The target was 2-amino-4-hydroxy-6-hydroxymethyldihydropteridine pyrophosphokinase from Flavobacteriales.

Target sequence: MSQNKVVLLLGSNLGDQKKNLEHALQKISEGGNEISQTSEFLITEPVEFVSSNIFCNIASIIFTRLSPIQLLDFVKGIEAEMGRINDSTSSGGYSDRIIDIDIIKYNDLKFRSERLEIPHQKHLFERDFSKILLKDFI

Starting sequence of the 80-residue minibinder: SNNLIEITIIVPGEVPGRVVEQIFDAIIWILILGRYRGVEVVIEDVPEKNELEITVKRIPNDRLKNQIIEGVRRVVEANQ

Predicted complex (target, then binder):
């Protein structure tokens, strides 16, 4: 199957954020994907969170044989696995995450469904820190 | 080119989520394997009409159009 070029945005604001990002990249690679390029870490302060944890983000280009939906399921699996290991039992409204993995672009496809919209509208057009981090990756 | 094709494929009734994803994958793999660029796929449930609508925009030629229609048809028929 063809390799597909994907732009990911990863984020963490709980625990050791940089190690969480590195662990997520390792899990992505172990799933048979090639990590081609990775940005520097971008550290931001929270704007509207229940906690005042710092946020750390990284952008990455990967190559995958997975379809967009298969890739979504795969990264959701990583989020669940890492969150289960270090998960808090806190109530609803809690936005702190061990890891978030967002699919920003998949090749030059434009796709919109209930579960997935690519290119990712909020990170590309609404969030200033994401636009800065992604500018060289899109 | 200026002669891009747009189609809307209508699937009547409630379509299970797993079948919606199979339809999507069928279209996407046609695009990937054929190396088509700039094609847009929108899949929407339209409850007021009790149907699923698959709109594919910026199709460059009839061959791709026909491949997409047939790919969707095969998934739908396989799940009836």
């Amino acid at each position: 199957m063809s390799q597909n070029k994907v732009v990911l945005l990863l984020g963490s604001n709980l625990g050791d954020q940089k190690k969480n990002l590195e662990h997520a990249l390792q899990k992505i690679s172990e799933g048979g994907n090639e990590i081609s390029q990775t940005s520097e870490f971008l550290i931001t302060e929270p704007v509207e969170f229940v906690s005042s944890n710092i946020f750390c983000n990284i952008a990455s280009i990967i190559f995958t044989r997975l379809s967009p939906i298969q890739l979504l399921d795969f990264v959701k699996g990583i989020e669940a696995e890492m969150g289960r290991i270090n998960d808090s039992t806190s109530s609803g409204g809690y936005s702190d995450r061990i890891i978030d993995i967002d699919i920003i672009k998949y090749n030059d496809l434009k796709f919109r469904s209930e579960r997935l919209e690519i290119p990712h509208q909020k990170h590309l057009f609404e969030r200033d820190f994401s636009k800065i981090l992604l500018k060289d990756f899109i | 080119s200026n002669n891009l094709i747009e189609i809307t494929i209508i699937v009547p009734g409630e379509v299970p989520g797993r079948v919606v994803e199979q339809i999507f994958d069928a279209i996407i793999w046609i695009l990937i394997l054929g190396r088509y660029r700039g094609v847009e796929v929108v899949i929407e449930d339209v409850p007021e009409k009790n149907e699923l609508e698959i709109t594919v925009k910026r199709i460059p030629n009839d061959r791709l159009k026909n491949q997409i229609i047939e790919g969707v048809r095969r998934v739908v028929e396989a799940n009836q």

All structures and binding effects described here were computed rather than measured.

The first mutant carried E21D, in helix 1 of the binder. With this swap in the sequence, predicted affinity was higher. The starting binder could not be placed reliably on the target, whereas the mutant settled into a defined pose, with D21 resting against target I69 and forming a salt bridge with target R115. Aspartate keeps the negative charge on a side chain one methylene shorter, which may have suited the spacing of these two residues. This mutant became the baseline.

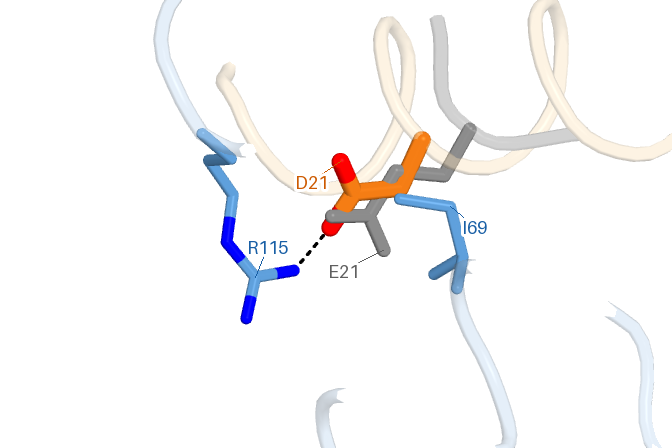
E21D is shown with target I69 and R115, with the old side chain in gray, the new one in orange and target residues in blue. In every panel, a dashed line is a polar contact in that particular model; the text follows the consensus of the predictions, so the two can differ.

V41T placed a hydroxyl group in strand 2 of the binder. Modelled binding by this mutant resembled that of the baseline. Like valine, T41 formed backbone hydrogen bonds with target K110 and R112. It also packed against target F111, and binder F24 gained a contact with target P68. Threonine shares valine's branched shape and probably supported the strand pairing equally well, but the added contacts brought no clear benefit. The swap was not kept.

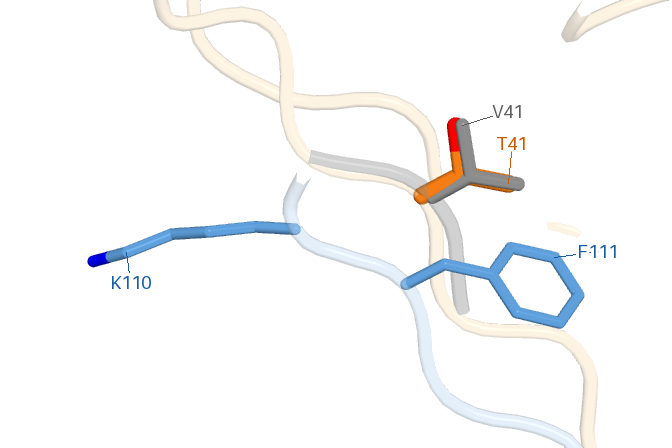
V41T is shown beside target K110 and F111.

D45R reversed a charge farther along strand 2. Introduced into the binder, it greatly improved the computed affinity. D45 had sat close to the like-charged target E114, whereas R45 formed a salt bridge with that loop residue. Binder E40 also gained a salt bridge with target K110. Relief of the repulsion between two carboxylates was a plausible source of the gain, although this mutant alone could not separate that effect from the new pairings. D45R joined E21D in the baseline.

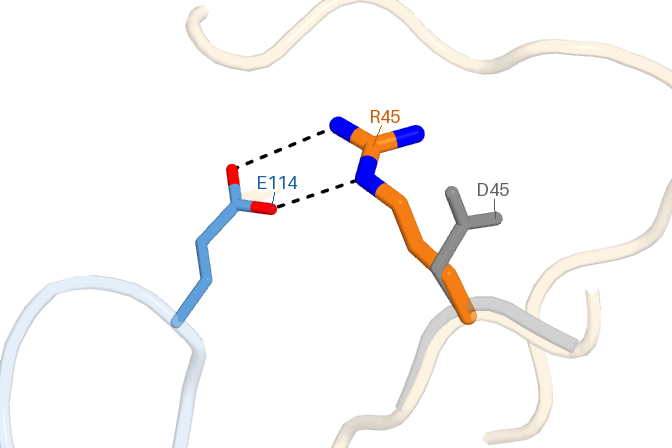
D45R is shown with target E114.

F24G removed an aromatic side chain from helix 1. Carrying this swap, the modelled complex appeared more stable than the baseline. F24 had packed against target I69 and F111, while G24 only grazed F111. However, binder V41 and I43 both gained packing against that same target ring. The bulky phenylalanine may have kept target F111 from settling against strand 2, so that vacating the space was worth more than the contacts lost. F24G was carried forward.

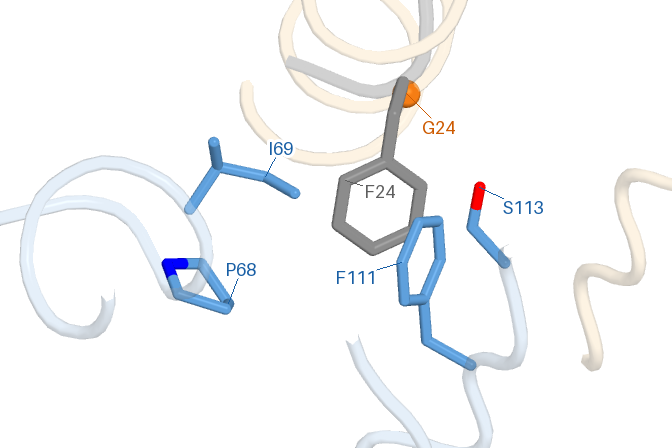
F24G is shown among target P68, I69, F111 and S113.

V20I slightly enlarged a hydrophobic side chain in helix 1. The calculations indicated that it was neutral toward complex formation. V20 had made only glancing contact with target S113 and E114, and I20 merely brushed E114. The position seemed too peripheral for one extra carbon to bury useful surface, and the baseline kept valine.

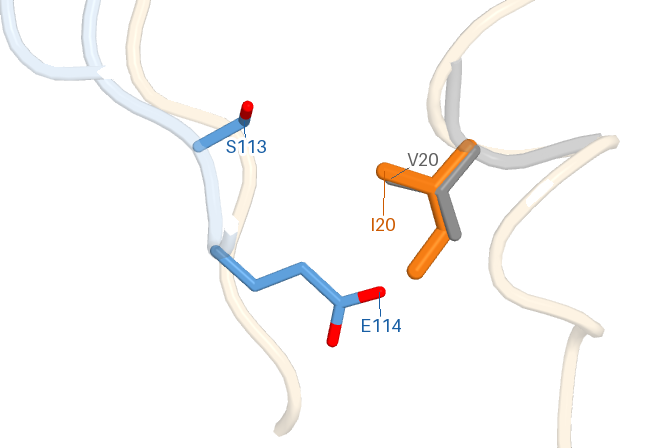
V20I is shown near target S113 and E114.

I43D replaced a hydrophobic residue of strand 2 with an acidic one. The swap was predicted to leave an equally good binder. D43 retained the backbone hydrogen bonding with target R112 and the packing against target S113, but no longer reached target F111. Binder V42 gained a contact with target R112, while the salt bridges from binder E40 to target K110 and from binder E44 to target R112 were lost. This tolerance suggested that the backbone mattered more than the side chain at position 43. The baseline was unchanged.

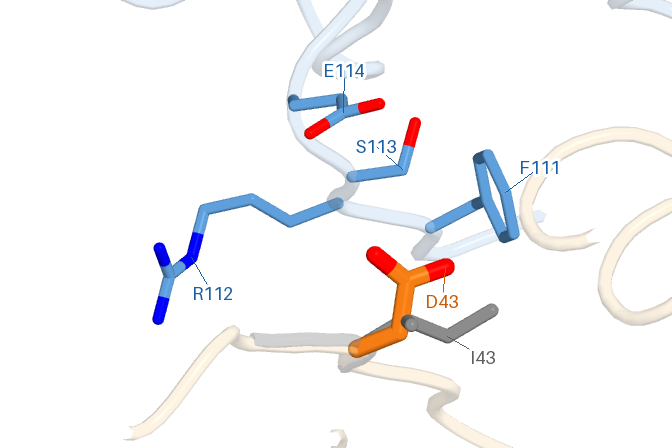
I43D is shown alongside target F111, R112, S113 and E114.

The next mutant carried I32Y, toward the end of helix 1. Once tyrosine was in place, the expected affinity was essentially unchanged. I32 had packed against target Y106. Y32 instead reached the target's N-terminus, lying against M1 and hydrogen bonding with S2, including its backbone. Meanwhile, binder W29 lost its packing against target L66 and S67. The new contacts may simply have offset the lost ones, and the swap was set aside.

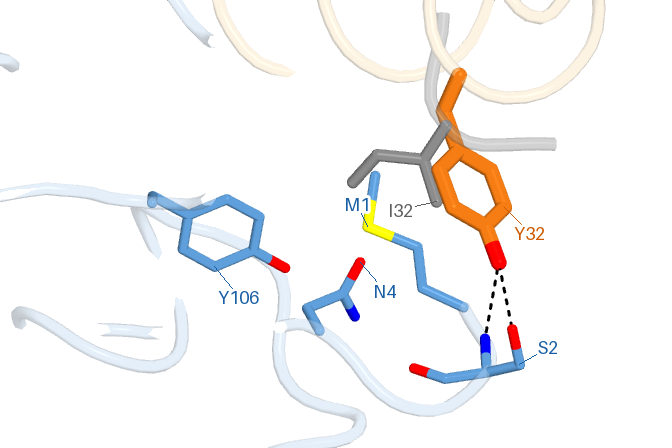
I32Y is shown with target M1, S2, N4 and Y106.

V41T was tested again, now on a baseline that included D45R and F24G. Its predicted binding was comparable to that of the baseline. In this background, valine and threonine both packed against target F111 and both formed backbone hydrogen bonds with target K110 and R112. The two similarly shaped residues appeared interchangeable at this strand position, and valine stayed.

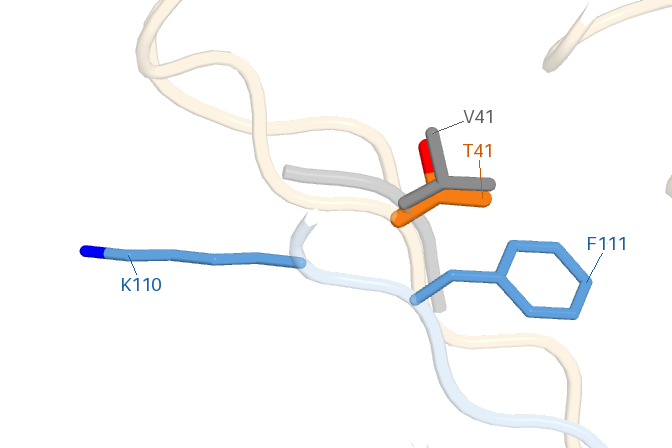
V41T is shown in the updated binder with target K110 and F111.

I28K put a positive charge into helix 1. In the binder, this swap severely compromised the computed affinity. I28 had packed against target P68, L109 and F111, a nonpolar cluster drawn from a helix, a loop and a strand. With lysine there, no reliable binding arrangement was found. The likely cause was the cost of burying a charged amine among side chains that could not replace its surrounding water. The swap was rejected.

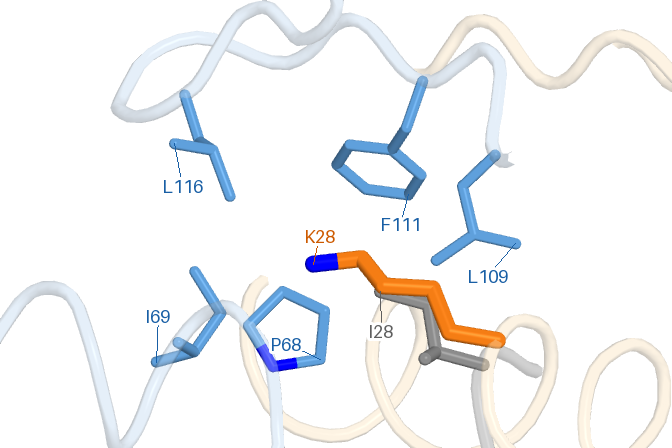
I28K is shown with target P68, I69, L109, F111 and L116.

R45F exchanged the arginine introduced into strand 2 for an uncharged aromatic residue. With this swap, the modelled complex appeared about as stable as the baseline. The salt bridge with target E114 disappeared, and F45 made no persistent contact with the target. Because the bridge could be lost at little cost, the earlier gain from D45R probably owed more to removing aspartate than to adding arginine. R45 was retained.

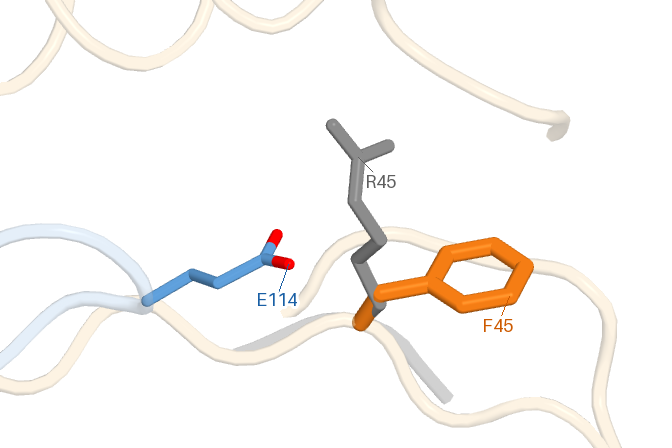
R45F is shown with target E114.

I28L changed the branching of a helix 1 side chain while preserving its size and nonpolar character. According to the calculations, it favored complex formation. L28 still packed against target P68 and F111 but gave up target L109, which binder I32 now contacted. Leucine may have fitted the hydrophobic cluster more comfortably, and it is generally better suited to helices than isoleucine, although the contacts did not distinguish these explanations. I28L entered the baseline.

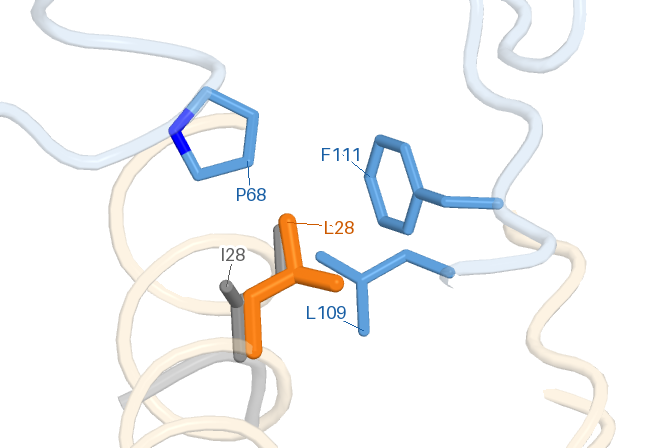
I28L is shown among target P68, L109 and F111.

V41W introduced a large aromatic ring into strand 2. Swapping it in was predicted to leave a much weaker binder. W41 kept the backbone hydrogen bonds with target K110 and R112 and the packing against target F111. The losses fell on helix 1 of the binder, where D25 no longer packed against target I69, L28 against target F111, or W29 against target L66. Since the smaller threonine had been tolerated, the bulk of tryptophan probably wedged the helix away from the target. The swap was discarded.

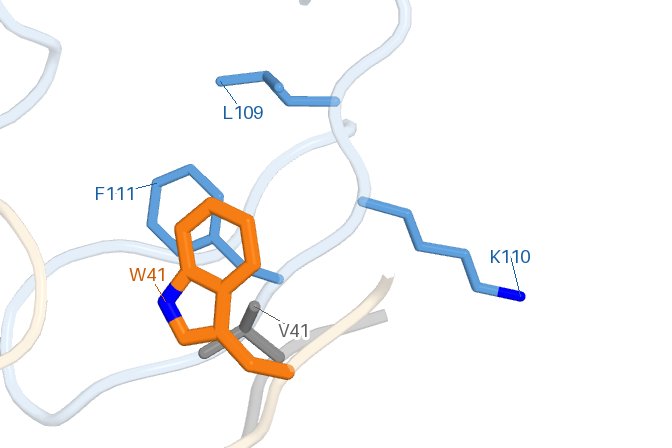
V41W is shown beside target L109, K110 and F111.

D21Y replaced a short acidic side chain in helix 1 with a neutral aromatic one. Computed binding by this mutant trailed that of the baseline. Y21 still lay against target I69 but lacked the salt bridge with target R115. Nearby, binder L28 gained a contact with target I69, and binder D25 lost one. Together with the earlier result for glutamate, this suggested that position 21 benefited from both a negative charge and a short reach. D21 remained in the baseline.

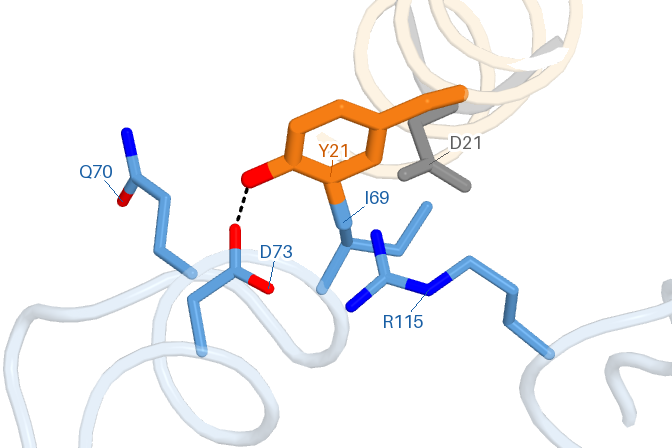
D21Y is shown with target I69, Q70, D73 and R115.

E44T removed a negative charge from strand 2. When it was introduced, the predicted affinity was conserved. E44 had formed a salt bridge with target R112, whereas T44 had no lasting contact with the target. Salt bridges open to water often contribute little net energy, which may have been the case here. The swap was not adopted.

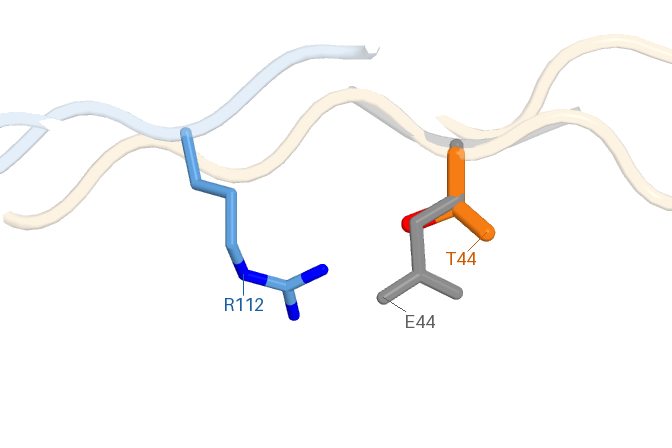
E44T is shown with target R112.

I43W enlarged a hydrophobic side chain in strand 2. The modelled complex carrying it seemed as stable as the baseline. W43 preserved the packing against target F111 and S113 and the backbone hydrogen bonding with target R112. Binder V42 gained a contact with target R112, while binder V41 lost its contact with target F111. Position 43 had thus accepted both a small acid and a large aromatic, consistent with a role played mainly by its backbone. Isoleucine was kept.

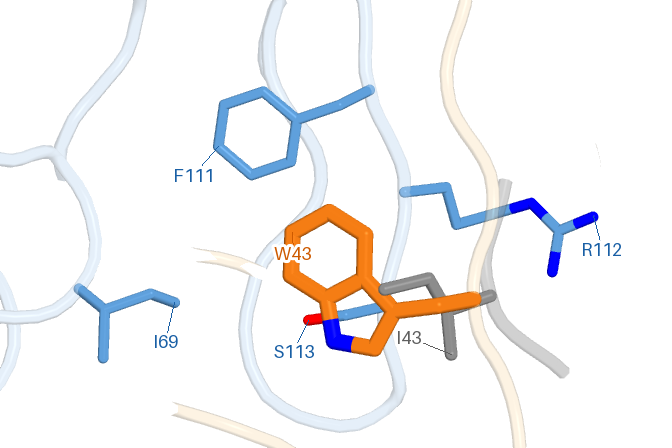
I43W is shown alongside target I69, F111, R112 and S113.

E44R reversed the charge at position 44 of strand 2. The calculations indicated that it neither favored nor disfavored complex formation. The salt bridge with target R112 was lost, and R44 found no stable partner on the target. The flexible arginine could presumably avoid the nearby positive charge, and the result agreed with E44T in suggesting that this bridge was dispensable. The baseline kept E44.

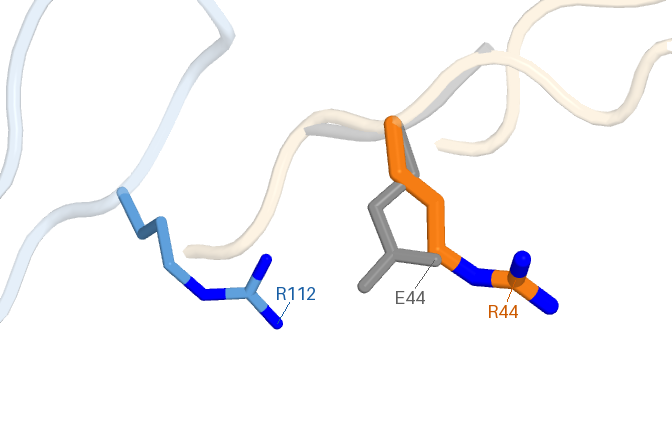
E44R is shown with target R112.

The best design of the series combined E21D, F24G, I28L and D45R. It was predicted to bind far better than the starting sequence, and its interface was modelled with confidence.

Final sequence: SNNLIEITIIVPGEVPGRVVDQIGDAILWILILGRYRGVEVVIERVPEKNELEITVKRIPNDRLKNQIIEGVRRVVEANQ

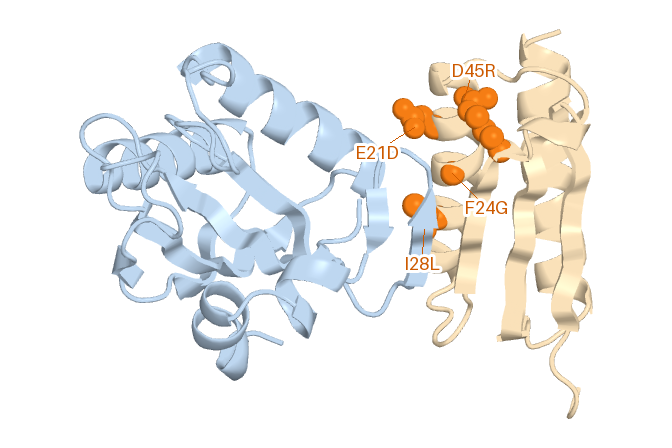
The whole final complex is shown with the target in pale blue, the binder in pale orange and the side chains that differ from the start as orange spheres.

Overall, the predictions favored a binder that paired one strand with the target's K110 to S113 strand and laid a helix over the adjacent nonpolar surface. Binder positions 41 and 43 supplied the backbone hydrogen bonds. Position 41 suited a compact, branched residue such as valine or threonine, whereas position 43 accepted very different side chains. On the helix, position 28 called for a nonpolar residue against target P68 and F111, with leucine the best of those tried, and glycine was preferred to phenylalanine at position 24. Binder D25, W29, L31 and I32 extended this face across target L66, S67, I69, Y106 and L109. Binder R37 paired with target D108, though its contribution was not tested.

Among the charged positions, the predictions favored aspartate at binder position 21, within reach of target R115, and a residue without negative charge at position 45, next to target E114. The swaps tried at binder positions 20, 32 and 44 made little difference. The features to avoid, by these calculations, were lysine in the hydrophobic site at 28, tryptophan's bulk at 41 and aspartate at 45, followed by a large ring at 24 and the replacement of aspartate at 21.